User: The target is a bacterial HicB-like antitoxin of toxin-antitoxin system domain-containing protein.

Target sequence: MVEIQPIRVQVELEEDGRFLASVPDLPGVMAYGSNADEAIRKVKSIALQVLADMIESGDDVPAPLKVLFAA

Starting antibody Fv: VH: QVQLVQSGAEVKKPGSSVKVSCKASGGTFSDYFIHWVRQAPGQGLEWIGRIDPSDGHTNYNQKFKGRATITADKSTSTAYMELSSLRSEDTAVYYCARDYYATGTYPAYWGQGTLVTVSS VL: QIQLTQSPSSLSASVGDRVTITCSASSSVEVLYWYQQKPGKAPKAWIYYTSRLMSGVPSRFSGSGSGTDYTLTISSLQPEDFATYYCQQDKNSTVTFGGGTKVEIK

Structure prediction before any mutation:
């Protein structure tokens, strides 16, 4: 049985002291912050904006989002 | 709606500097990266760098490190790009552009361009 | 930094033709972006995240690809589509553009 996995966030410390958060399931979605928590909050917000645009356009979205709503 | 209005055309001598301004409106200035891109006559697009106006952090194309300085003034919603030690090869239209999703990845809203001519 | 090579550099086509433009990266990238530029004007954002059309872009445009190989396709070329198209990538905190593909009327 394949279980639905959450949308993952990755965080790295960059050479210049900034934290970079990214979302592997949504290539190109990333955000910088002065600390990990800030970067994570920003990237989650951007990811939701991208997912909203994908839904509005009728595009396929990651499985976790598909199970979030029921009609 | 997002608008970026740039300063006017400039004529410069080799060895001098130029500073181009880019005033943004429509949306929250500090939320989105501002990119600078140039285009020499008849040539393609060349990325110079970008700035995160929220904290002033910049990334530069390695080609321009040491010559280009990108800054932002949150109080006037204006970004600046200064290019020093100008050469004739720096003759180009210089564009500012605002990011689409605040990721720093996709300059989507473009200014009208500023022609900088470097001639002796 | 990652180099983007567009092909062809220019092409001539008739209204109604199917046009395909390719963009090849020197190493793998995750997403690709496209711009349309007309003479004397700033570039316009056209396709983002490889295949997603910007608002107002006609549905005859499509984008696809992965890894190093990406395409922009116009299914039935219209008079307003004659322009130069640029691809762009953003991996490793560095933005680079392809050299452009000029689409001209035959």

Expert: All binding effects and structures described here come from a prediction model, not from laboratory measurement.

User: Numbering each chain sequentially, with H: for heavy, L: for light and no prefix for the target, what does L:R52K do?

Expert: The design is predicted to bind far worse than the start, which remains the incumbent. In CDR-L2, L:R52 forms a salt bridge with D59, hydrogen-bonds to the D53 backbone and rests against M54. With lysine, the model cannot place the antibody reliably. Positive charge alone seems insufficient, perhaps because arginine's broad guanidinium group can serve several partners at once.

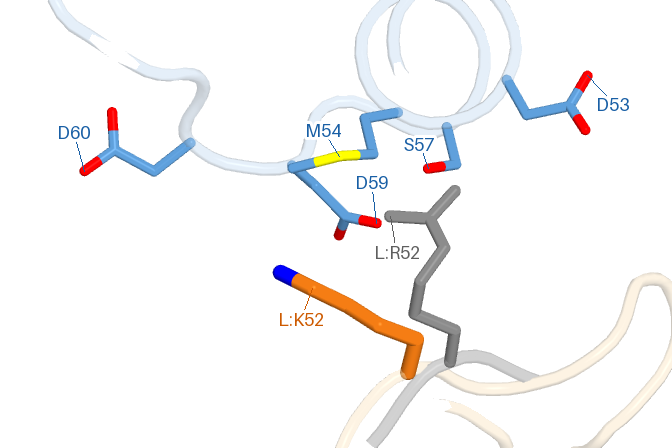
L:R52K, with the old side chain in gray, the new one in orange and target residues including D53, M54 and D59 in blue. Here and below, any dashes link polar atoms that lie close in one sampled model; some don't hold up in repeat predictions, and the text doesn't count them.

User: What about L:Y49S?

Expert: It scores far below the incumbent. L:Y49, also in CDR-L2, lies against G28 and V29 in a target loop and V50 in a helix. Serine is probably too small to cover this nonpolar patch, and no dependable binding mode emerges.

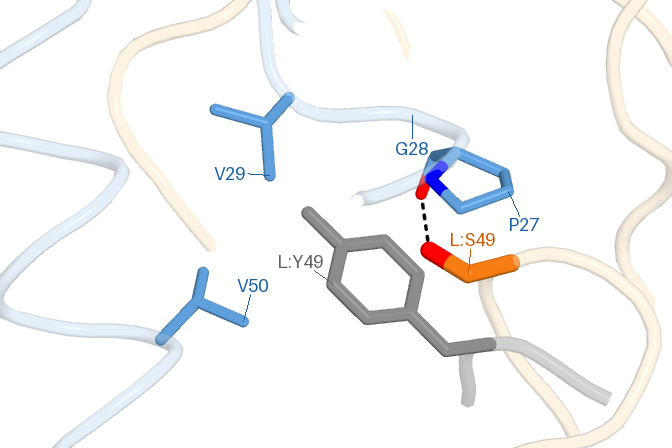
L:Y49S beside target residues G28, V29 and V50.

User: And L:Y49V?

Expert: The modelled interaction again gets much weaker. Valine is hydrophobic, yet the antibody's placement is unresolved, suggesting that spanning G28, V29 and V50 takes the reach and flat face of a ring.

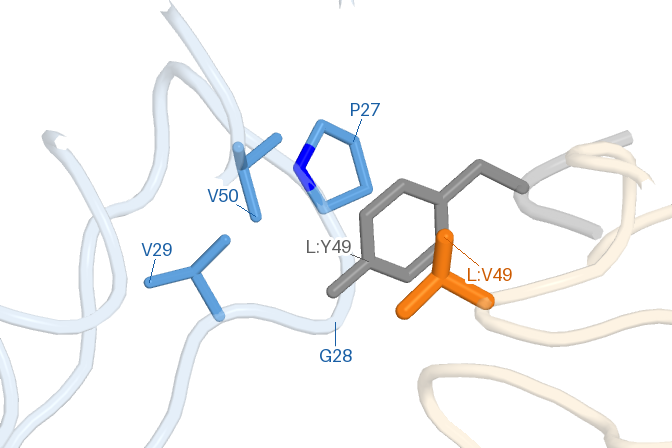
L:Y49V with target residues P27, G28, V29 and V50.

User: How does H:T103S fare?

Expert: It is predicted to bind better and becomes the incumbent. In CDR-H3, threonine touches M30 and I46. Serine gives up I46 but stays against M30 and adds a hydrogen bond to its backbone. Dropping the methyl group may let the hydroxyl approach that strand more closely.

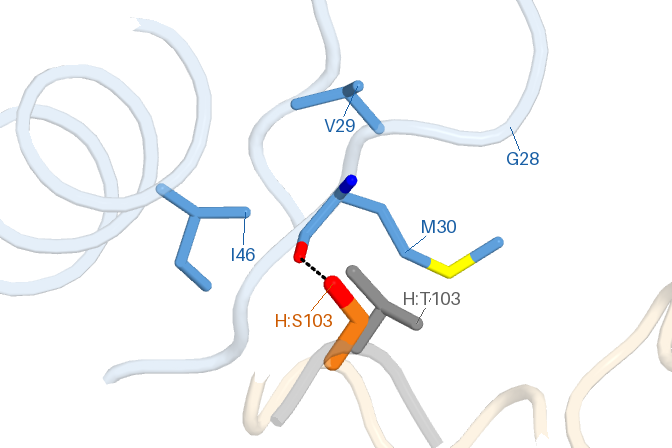
H:T103S near target residues M30 and I46.

User: With H:T103S carried forward, what does H:D52T do?

Expert: This design is less likely to bind, by the model, so the aspartate stays. H:D52 in CDR-H2 forms a salt bridge with R18, which neutral threonine only grazes. H:H57 gains a hydrogen bond to R18, but H:R50 loses its bond to Y32 and H:S103 loses its hold on M30. The charge pair may therefore help position other loops too.

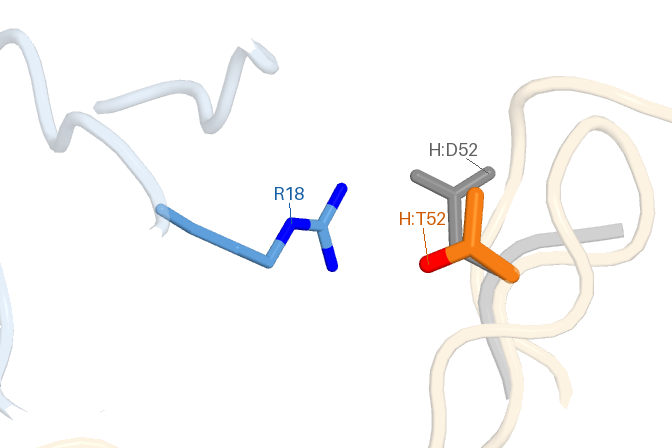
H:D52T next to target residue R18.

User: What happens with H:F33Y + L:Y49D?

Expert: The pair is predicted to destabilize the complex greatly. In the incumbent, H:F33 of CDR-H1 leans on Y32 and L:Y49 covers its nonpolar patch; the new design has no trustworthy arrangement. A short, charged aspartate plausibly suits that patch poorly, but the effect of H:F33Y cannot be separated out.

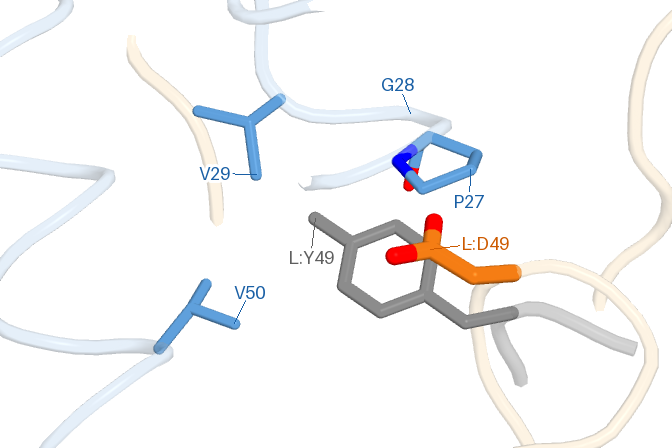
L:Y49D among target residues G28, V29 and V50.

User: What does the model make of H:Y101L?

Expert: It scores far below the incumbent. H:Y101 in CDR-H3 lies along the target helix at I46, Q49 and V50 and hydrogen-bonds to D53. Leucine offers neither the ring nor the hydroxyl, which may be why the model fails to settle on a complex.

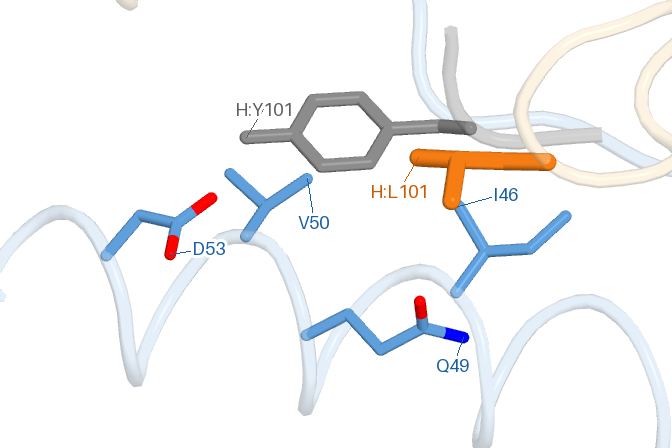
H:Y101L with target residues I46, Q49, V50 and D53.

User: How about L:V31Y?

Expert: Predicted binding is much worse. L:V31 in CDR-L1 sits against P27 and G28, whereas tyrosine leaves the binding geometry uncertain. A large ring may not fit so near the target's backbone.

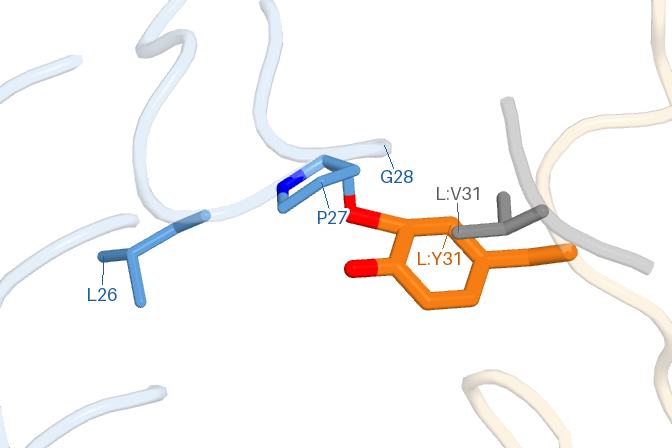
L:V31Y beside target residues L26, P27 and G28.

User: And H:Y101F + L:R52P?

Expert: By the model, this design is far less likely to bind. Phenylalanine lacks the hydroxyl that bonds to D53, while proline cannot pair with D59 and may distort CDR-L2. With no reliable structure and both replacements made together, neither can take the blame alone.

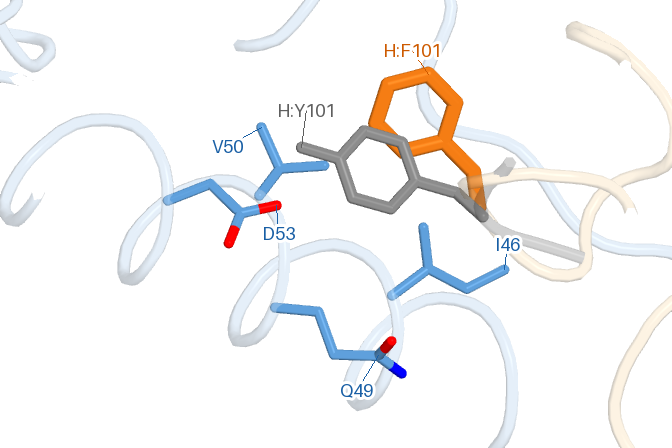
H:Y101F alongside target residues I46, Q49, V50 and D53.

User: What comes of H:D55K + H:T105L?

Expert: The modelled interaction gets far weaker. In the incumbent, H:D55 of CDR-H2 forms a salt bridge with R18, and H:T105 of CDR-H3 touches M30. Lysine could repel R18 and leucine could crowd M30, but the new complex is too uncertain to show either.

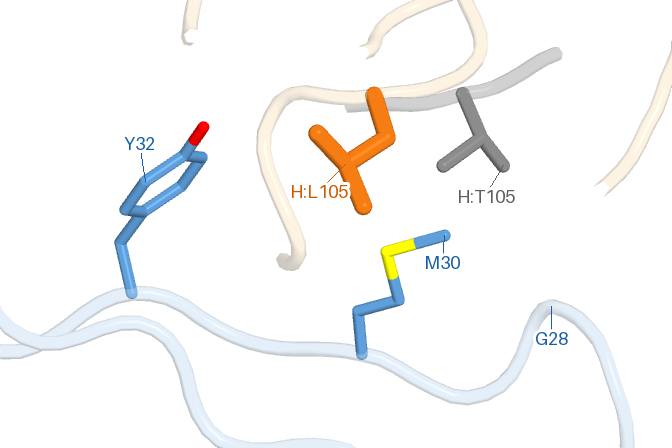
H:T105L near target residues G28, M30 and Y32.

User: How does L:R52Y + L:S93T compare?

Expert: It scores far below the incumbent. Tyrosine touches M54 and D59 and bonds to the D60 backbone, but loses arginine's salt bridge and its hydrogen bonds to S57 and the D53 backbone. In CDR-L3, L:S93 hydrogen-bonds to Y32, which threonine hardly reaches. The antibody also shifts, parting H:F33 and H:R50 from Y32 and breaking the H:D55 salt bridge with R18. Either replacement could contribute to that shift.

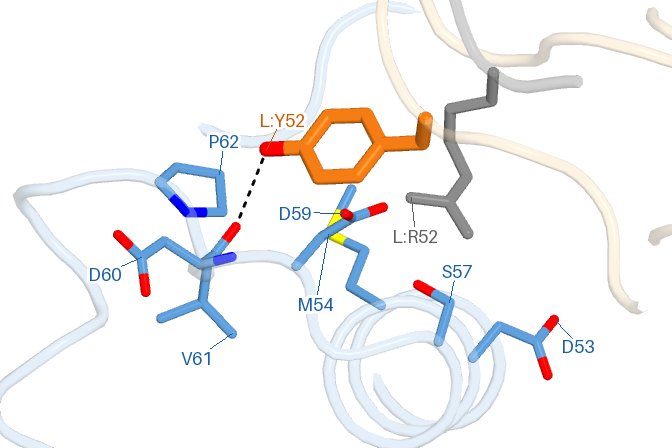
L:R52Y with target residues including M54, D59 and D60.

User: What does L:R52S do by itself?

Expert: It is predicted to destabilize the complex severely. Serine is short and neutral, and the model finds no convincing placement. Like the other replacements here, it suggests that the site around D53, M54 and D59 needs arginine's reach, charge and hydrogen bonding together.

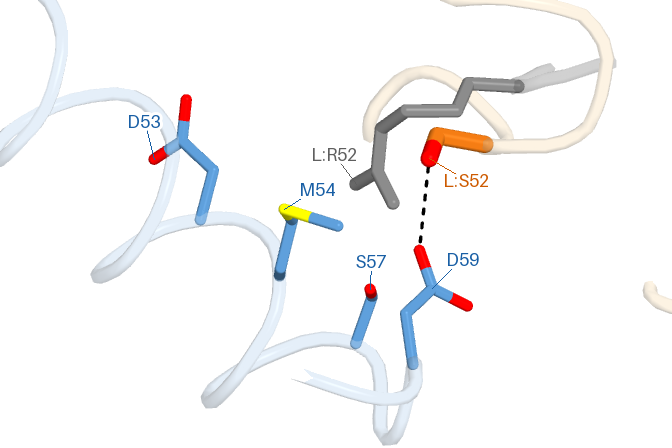
L:R52S beside target residues D53, M54, S57 and D59.

User: And L:V31I?

Expert: This design is predicted to bind far worse. Valine's fit against P27 and G28 gives way to an ill-defined complex, so the contacts do not explain why one extra carbon costs so much. Together with L:V31Y, it hints at a tight size limit.

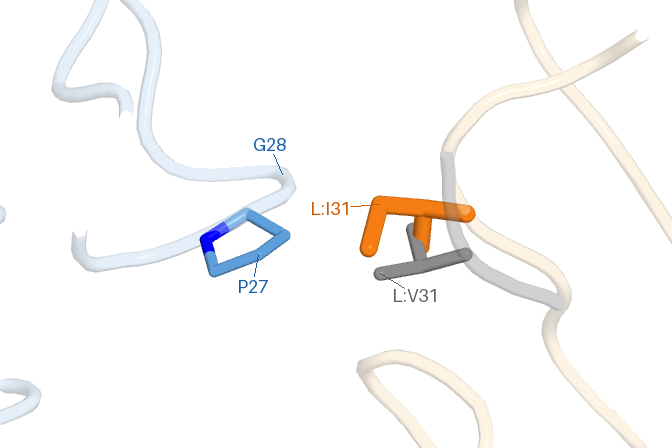
L:V31I next to target residues P27 and G28.

User: What happens with H:H57W + L:T94R?

Expert: The modelled interaction gets stronger, and both replacements join the incumbent. In CDR-H2, H:H57 touches D16 and R18 and hydrogen-bonds to D16; tryptophan instead lies against R18 and Y32. H:D52 gains a salt bridge with K42, while H:F33 loses contact with Y32. The broad indole may suit its arginine and aromatic neighbours. Neither L:T94 nor L:R94 in CDR-L3 contacts the target consistently, but an indirect effect is possible, so the gain belongs to the pair.

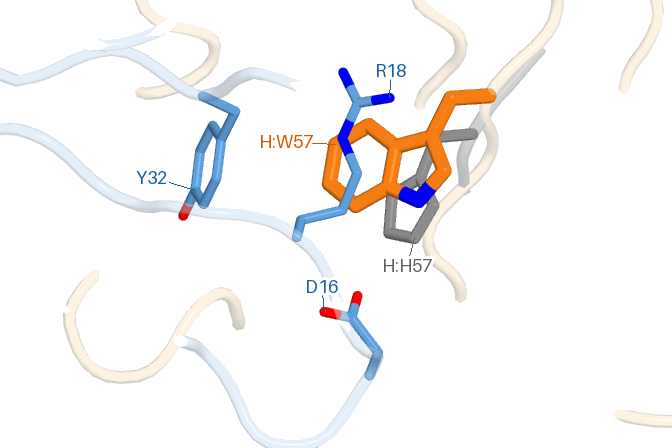
H:H57W with target residues D16, R18 and Y32.

User: What about L:D90Y on that incumbent?

Expert: It is predicted to stabilize the complex and is kept. L:D90 in CDR-L3 only brushes M30, whereas tyrosine nestles against M30 and Y32 and hydrogen-bonds to Y32. L:E30 also gains contact with P27. The hydrogen bonds from H:R50 to Y32 and from L:S93 to E14 disappear, as does the H:D52 salt bridge with K42. Covering methionine and tyrosine with a ring appears to outweigh those losses.

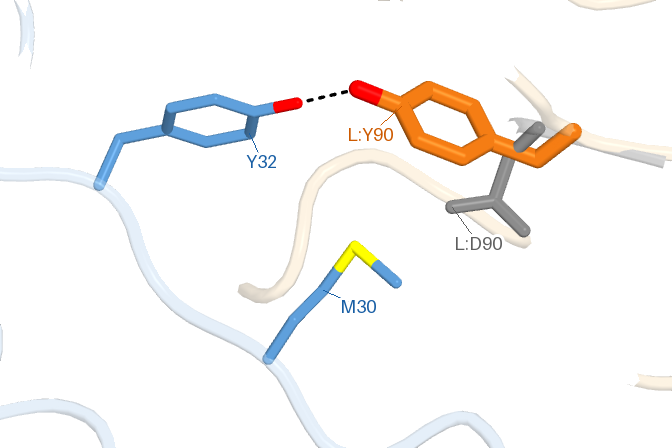
L:D90Y beside target residues M30 and Y32.

User: Which design is best overall?

Expert: H:T103S + H:H57W + L:T94R + L:D90Y, which is predicted to bind far better than the start and has a confidently modelled interface.

Its sequence: VH: QVQLVQSGAEVKKPGSSVKVSCKASGGTFSDYFIHWVRQAPGQGLEWIGRIDPSDGWTNYNQKFKGRATITADKSTSTAYMELSSLRSEDTAVYYCARDYYASGTYPAYWGQGTLVTVSS VL: QIQLTQSPSSLSASVGDRVTITCSASSSVEVLYWYQQKPGKAPKAWIYYTSRLMSGVPSRFSGSGSGTDYTLTISSLQPEDFATYYCQQYKNSRVTFGGGTKVEIK

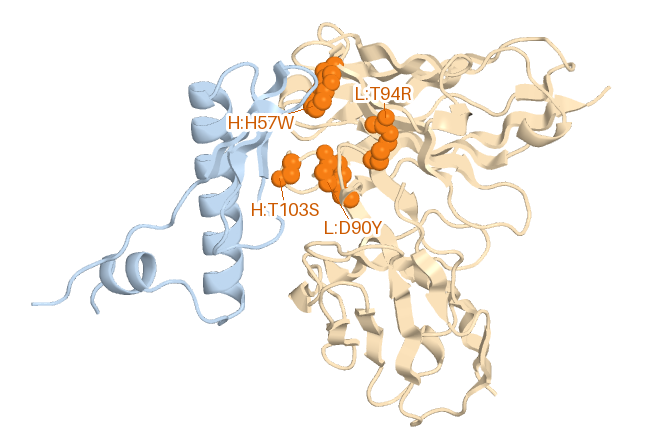
The whole final complex, with the target pale blue, the binder pale orange and side chains that differ from the start as orange spheres.

User: What does this target want from a binder?

Expert: The predictions favor arginine at L:52 for D53, M54 and D59, tyrosine at L:49 over G28, V29 and V50, and tyrosine at H:101 along the helix. Small side chains suit the spots near the target's backbone: valine at L:31 by P27 and G28, and serine at H:103 by M30, which H:T105 also touches. Around R18, M30 and Y32, the model favors aspartates at H:52 and H:55 plus aromatic cover from L:Y90 and H:W57, though H:55 and H:57 change only alongside other replacements.

The predictions argue against trading L:Y49 or H:Y101 for smaller nonaromatic residues, enlarging L:V31, removing negative charge near R18, or replacing L:R52, even with lysine.